# Editing a nanobody against an Actinomycetes DNA-binding protein

The surface this nanobody covers is a largely hydrophobic, helical patch on a DNA-binding protein from Actinomycetes. Leucine, isoleucine and valine make up much of it, with a few polar side chains among them.

Target sequence, possibly one domain of the protein: MDPLLTVEEAADLLHTSVRFVRRLIAERRVEFVKVGRHVRITESALIAFVLAGTVAPITIPKQRRAA

Starting nanobody: QVQLVESGGGSVQAGGSLRLSCAASGNIRSVKLFGWFRQAPGKEREGVAALGIRRSFTYYADSVKGRFTVSLDNAKNTVYLQMNSLKPEDTALYYCAAMKRLLVISSDGQDPGRYWGQGTQVTVSA

A model of the two together, with the target as the first chain:
């Protein structure tokens, strides 16, 4: 089961503002569903967004291989 | 300062199983999420599984759902990735990551909230 989060719960999980999460939704950078008039985000969608952001060039240590 | 040491990689035939381990040490108290990533030759690194520490949630990429399981042994501070029903497409270098922050906030050249292991190779033969 993939839990549904409110925008507030998603913001708390990310340790960020509700405004930031609403922007992600508006820009379609995170998958969401509607339950009636309310927007909900699955935990999977939120974590997929987090993991996708981890591959950005300046957010990942370049090489942590044995040197 | 979080150190991650992966192990358990190797070669296996399609349909087989492997269990990867990621032993975490150092200042791990504030880690919020452990993630497993993989990178196949010629492809970008992708997240395959993750485990949240305080909320006990798990994440799986669609390509591995039902086949992979992430878990944590708190006593050993070790994160596992159980990989069942392996396919040649799962061949990749697998990395463990620890995240003290889920979002990248700064572009000052580093993200001190993200820590990586060295990677362990998984090779699945047809």

Residues are numbered sequentially along each chain, without an antibody numbering scheme. Each step edits the running best, initially the starting nanobody. All structures and outcomes are computed predictions about the interface, untested by experiment.

## 1. What does L102->F + R114->K do?

Predicted binding is weaker, and the start remains the running best. In CDR3, L102 originally rests on target L13, L14 and V50, while R114 hydrogen-bonds to target T54. The variant cannot be placed reliably, and neither edit can be blamed alone.

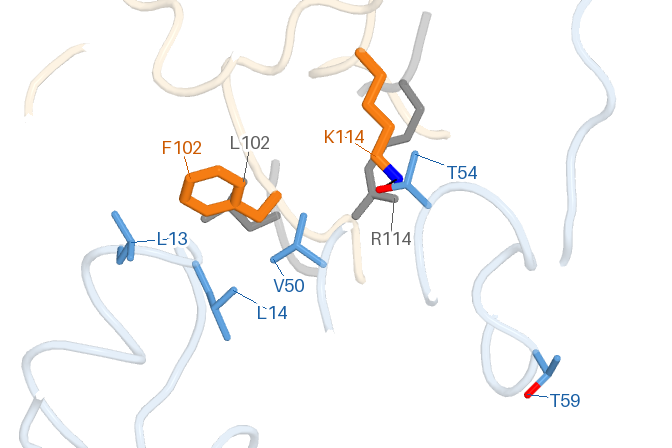
L102->F + R114->K by target L13, L14, V50 and T54, with old side chains gray, new ones orange and target residues blue. The close-ups each come from a single predicted structure, whose polar contacts are dashed; only those that persist from model to model count as bonds in the text.

## 2. How does M99->L + S106->D fare?

This CDR3 pair brings a predicted gain and becomes the running best. M99 only grazes target V50, L51 and T54, whereas L99 settles against T54. D106 begins to brush target P57 and I58. The pose shifts, binder I105 meets target I60, and binder R114 loses its hydrogen bond. Either edit could be responsible.

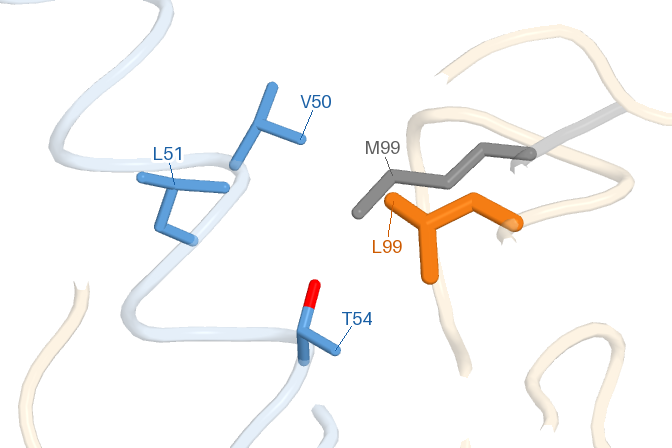
M99->L beside target V50, L51 and T54.

## 3. What follows from V104->I?

Predicted affinity increases, and the edit is kept. At this CDR3 position, both residues lie against target P57 and share a backbone hydrogen bond with target I58. Binder R114 now contacts target T54. The extra carbon may improve packing, though its position's contacts are unchanged.

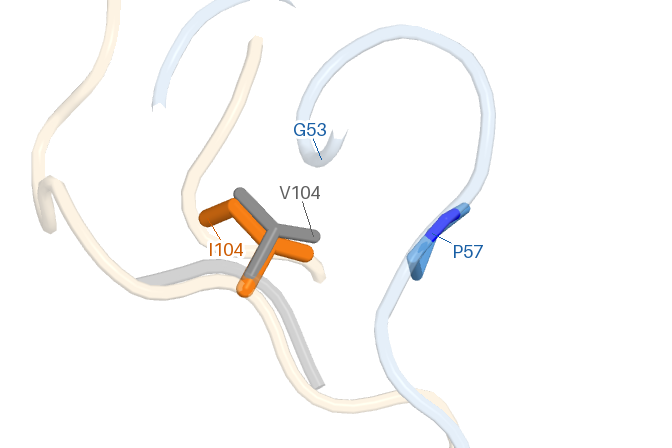
V104->I beside target G53 and P57.

## 4. What happens with F57->S?

The predicted loss is large, so F57 stays. Its CDR2 ring covers target E43 and I47. Serine hydrogen-bonds to E43 but leaves I47, and the pose shifts, trading contacts elsewhere. A polar bond apparently cannot replace the ring's nonpolar surface.

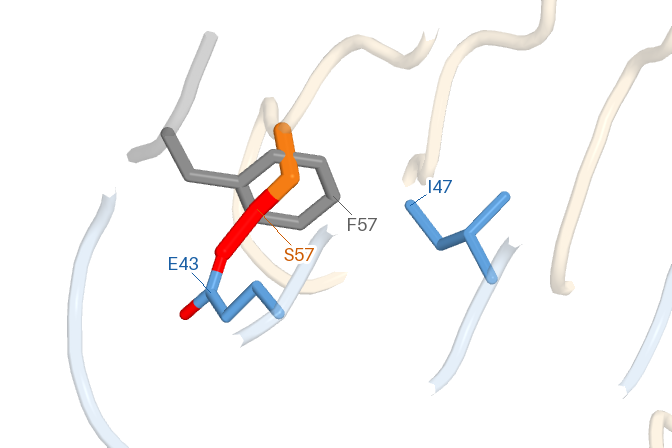
F57->S beside target E43 and I47.

## 5. What does I28->V do?

Predicted binding is about the same, and the running best stands. Neither side chain at this CDR1 position touches the target consistently.

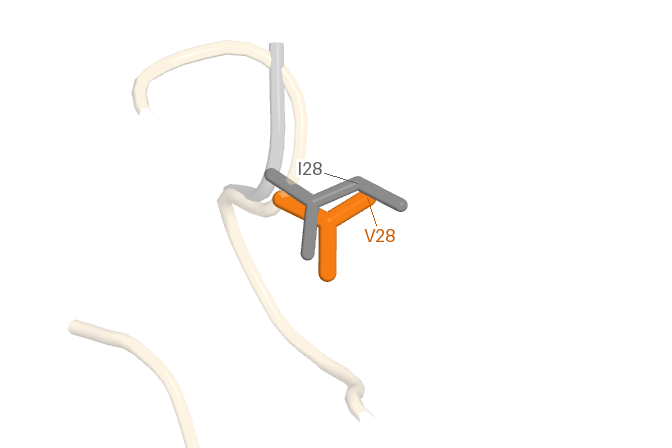
I28->V, with no target residue near enough to draw.

## 6. How does Y59->L fare?

The variant is predicted to bind far worse and is dropped. Y59, in CDR2, spans target S44, I47, A48 and L51, while leucine yields no dependable pose. Hydrophobicity alone seems insufficient without the broad ring.

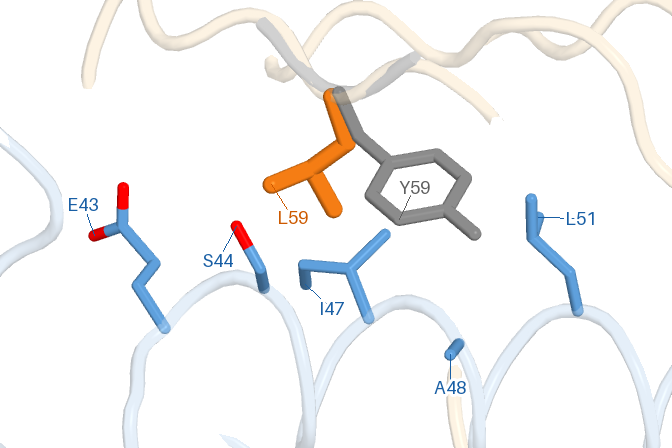
Y59->L, overlaid on the earlier pose, by target S44, I47, A48 and L51.

## 7. What comes of L33->F?

Predicted affinity decreases sharply, so L33 stays. This CDR1 leucine only skims target I47, V50 and L51. With phenylalanine the binder's placement becomes uncertain, perhaps because the gap is too small for a ring.

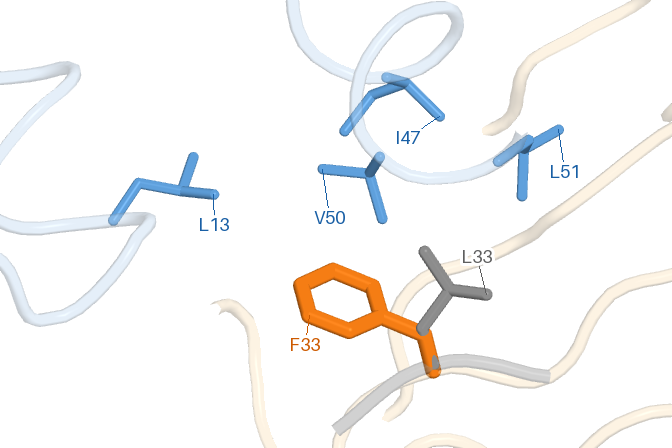
L33->F, overlaid on the earlier pose, by target I47, V50 and L51.

## 8. What is the effect of R114->H?

A large predicted loss rules it out. Both CDR3 side chains contact target T54, but the pose shifts. Framework F37 loses target V55, while contacts form with target L14, H15 and A56. The shorter, stiffer histidine may seat the binder less well.

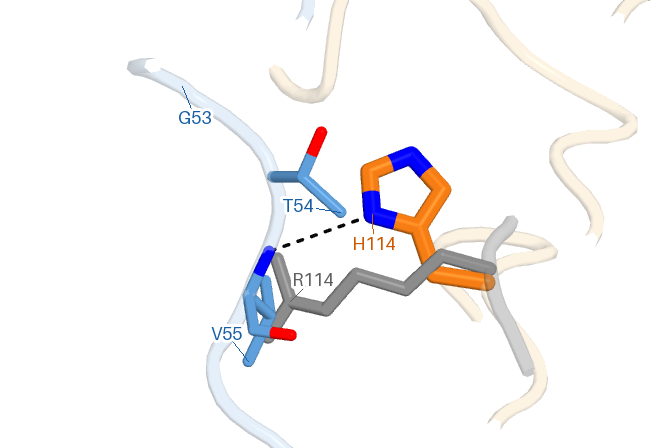
R114->H by target G53, T54 and V55, with the old binder overlaid on the new pose.

## 9. What happens with I28->V + G52->L?

Predicted binding is stronger, and both edits carry forward. V28 still lacks steady contact, but L52 in CDR2 lightly reaches target E43 and I47, which glycine does not. Binder L33 gains target I47 and binder F57 gains target S44, although binder R114 stops packing against target T54. Since I28->V alone is neutral, L52 probably supplies the gain, perhaps by filling space beside its neighbours.

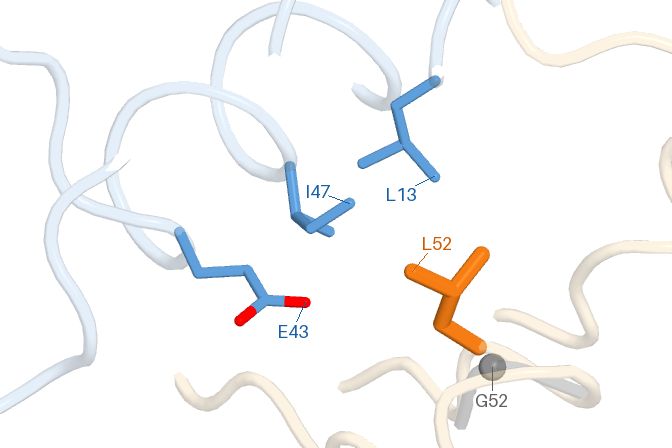
G52->L beside target L13, E43 and I47.

## 10. What does L102->Y do?

It is predicted to bind worse and is set aside. Leucine rests on target V50, and tyrosine adds target L13 and L14, with further contacts forming elsewhere. These additions do not explain the loss, but they show that touching more need not help.

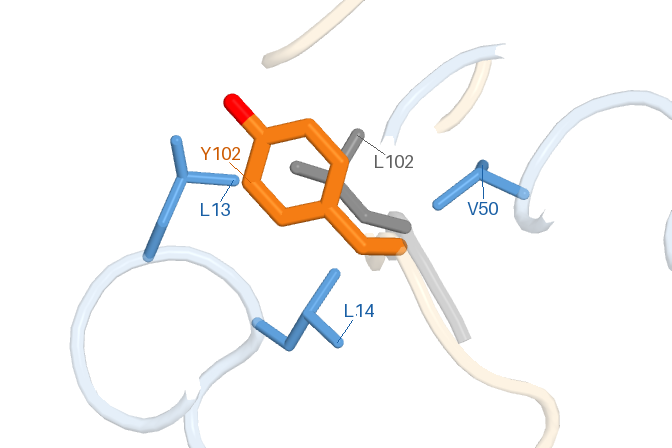
L102->Y beside target L13, L14 and V50.

## 11. How does L33->F + Y59->V fare?

Predicted binding is far weaker, and neither edit is kept. L33 and Y59 both lean on target I47, and Y59 also covers target S44, A48 and L51. No reliable pose emerges once they are replaced, echoing steps 6 and 7.

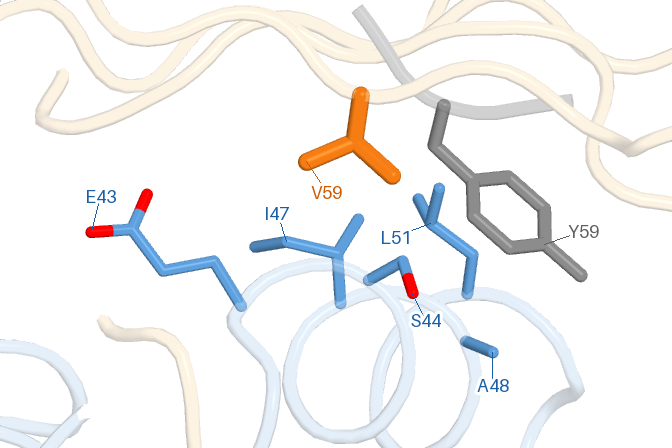
Y59->V beside target S44, I47, A48 and L51.

## 12. What follows from L33->K?

Predicted affinity decreases steeply, so leucine remains against target I47. The lysine variant has no trustworthy placement, plausibly because it brings a charge to a nonpolar patch. Together with step 7, this suggests that both size and polarity matter here.

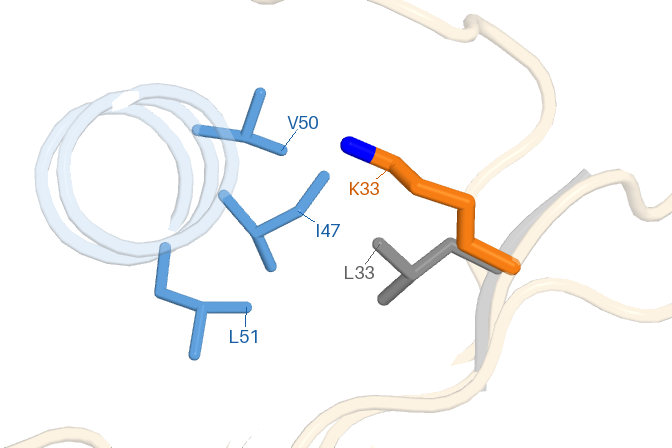
L33->K, overlaid on the earlier pose, by target I47, V50 and L51.

## 13. What comes of L99->I?

The result is a predicted loss, and L99 stays. Both isomers contact target T54, but binder I104 and I105 lose their hold on target P57, I58 and I60. Branching nearer the backbone may redirect CDR3.

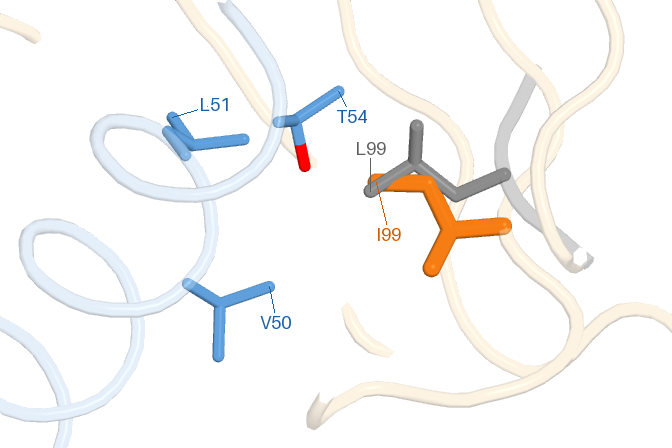
L99->I beside target V50, L51 and T54.

## 14. What does I104->V + D106->S do?

Predicted affinity is essentially unchanged, so the running best keeps I104 and D106. V104 preserves the contacts with target P57 and I58. S106 loses the backbone hydrogen bond that D106 now makes to target I58, while binder R114 regains packing on target T54. Restoring both starting residues costs little in this setting.

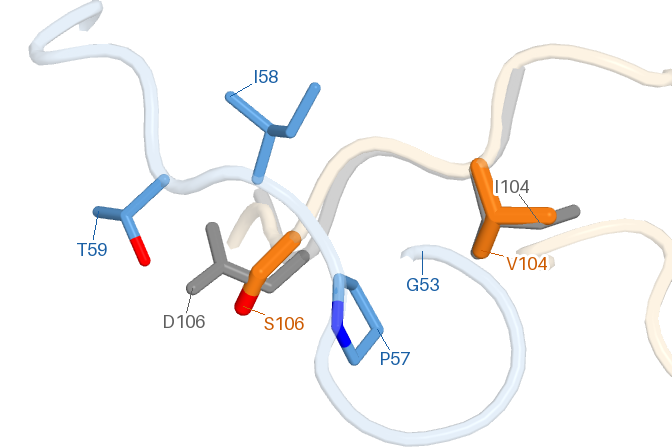
I104->V + D106->S beside target P57, I58 and T59.

## 15. What happens with L99->R + I104->V?

The pair is predicted to bind far worse and is discarded. R99 gives up target T54 and merely grazes target V50. Binder V104 and I105 let go of the target loop, and contacts with target F49 and V55 are lost too. Valine is tolerated in step 14, so the long, charged arginine is the likelier cause.

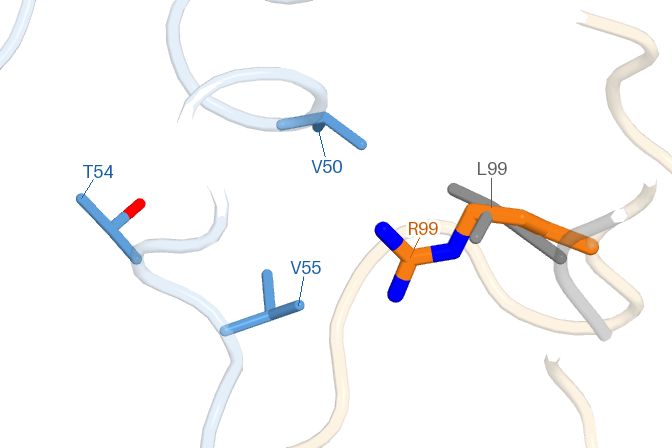
L99->R beside target V50, T54 and V55.

## 16. How does L102->I fare?

Predicted binding is much weaker, so L102 stays. Isoleucine keeps target V50 and adds target L14 and H15. However, binder L99 loses target T54, and binder I104 loses target P57 and I58. The altered branching may draw CDR3 away from these partners.

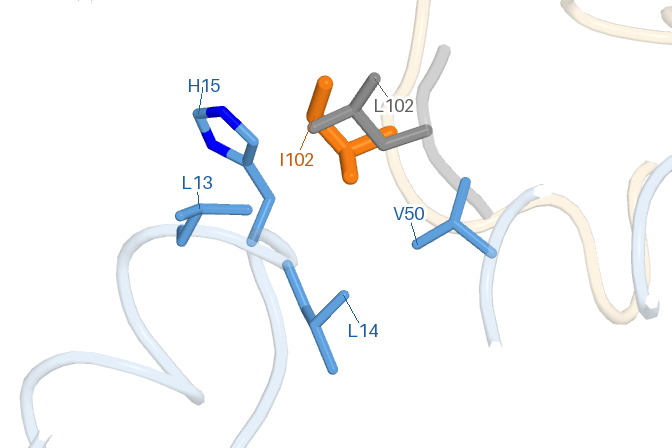
L102->I beside target L13, L14, H15 and V50.

## 17. What is the effect of F57->S + L103->G?

A large predicted loss leaves the running best in place. S57 again swaps ring packing for a hydrogen bond to target E43. In CDR3, L103 nestles against target T16, F20 and F49, whereas glycine just brushes target L14. Binder L33 and I104 also lose contacts. F57->S is very costly alone, so glycine's share is unclear.

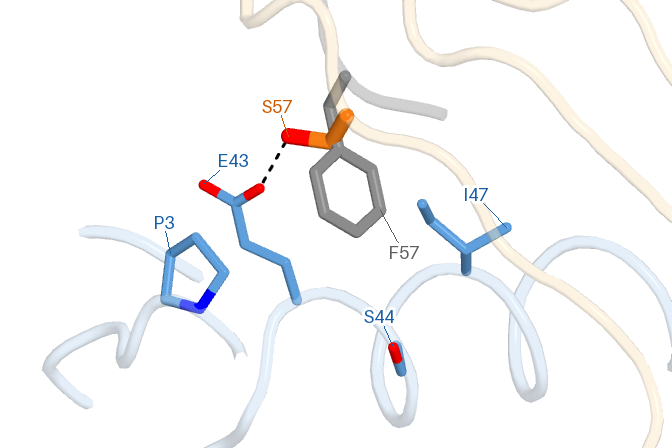
F57->S beside target E43, S44 and I47.

## 18. What does R114->H do with V28 and L52 present?

Predicted affinity decreases, and arginine is retained. Here R114 hydrogen-bonds to the backbone of target T54 and lies against target P57. Histidine only rests on T54, probably lacking the reach to do both jobs.

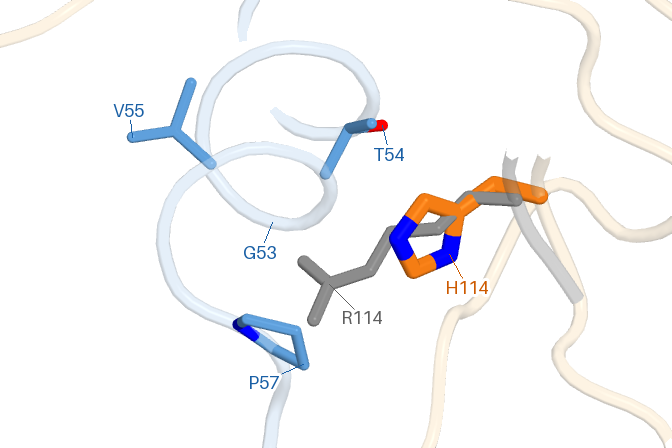
R114->H beside target G53, T54, V55 and P57.

## The overall best and what the target wants

The overall best is the design from step 9, carrying I28->V + G52->L + M99->L + V104->I + S106->D. It is predicted to bind far better than the start, with moderate confidence in the modelled interface.

Final nanobody: QVQLVESGGGSVQAGGSLRLSCAASGNVRSVKLFGWFRQAPGKEREGVAALLIRRSFTYYADSVKGRFTVSLDNAKNTVYLQMNSLKPEDTALYYCAALKRLLIIDSDGQDPGRYWGQGTQVTVSA

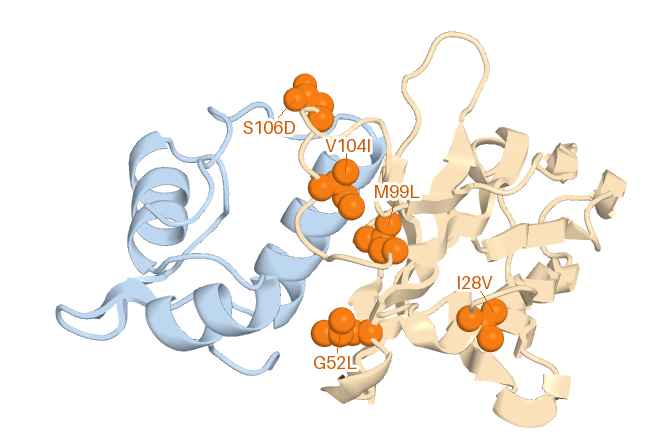
The final complex, with the target pale blue, the binder pale orange and side chains that differ from the start as orange spheres.

On the target helix around I47 and L51, the predictions favor aromatic rings at binder positions 57 and 59, supported by leucine at 33 and probably at 52. Binder R55 adds a salt bridge to target E43, and framework F37, R45 and W116 cover target T54 and V55, though no step tests these four.

In CDR3, the predictions favor leucine at 99 and 102 and arginine at 114, while L103 supplies nonpolar contact with target F20 and F49. Isoleucine or valine at binder position 104 can pack against target P57 and pair its backbone with target I58.

The predictions disfavor shrinking the CDR2 rings, adding a ring or positive charge at 33, histidine at 114, and probably arginine at 99. Even isoleucine is a poor substitute for leucine at 99 or 102, where new contacts come at the expense of those with the target loop.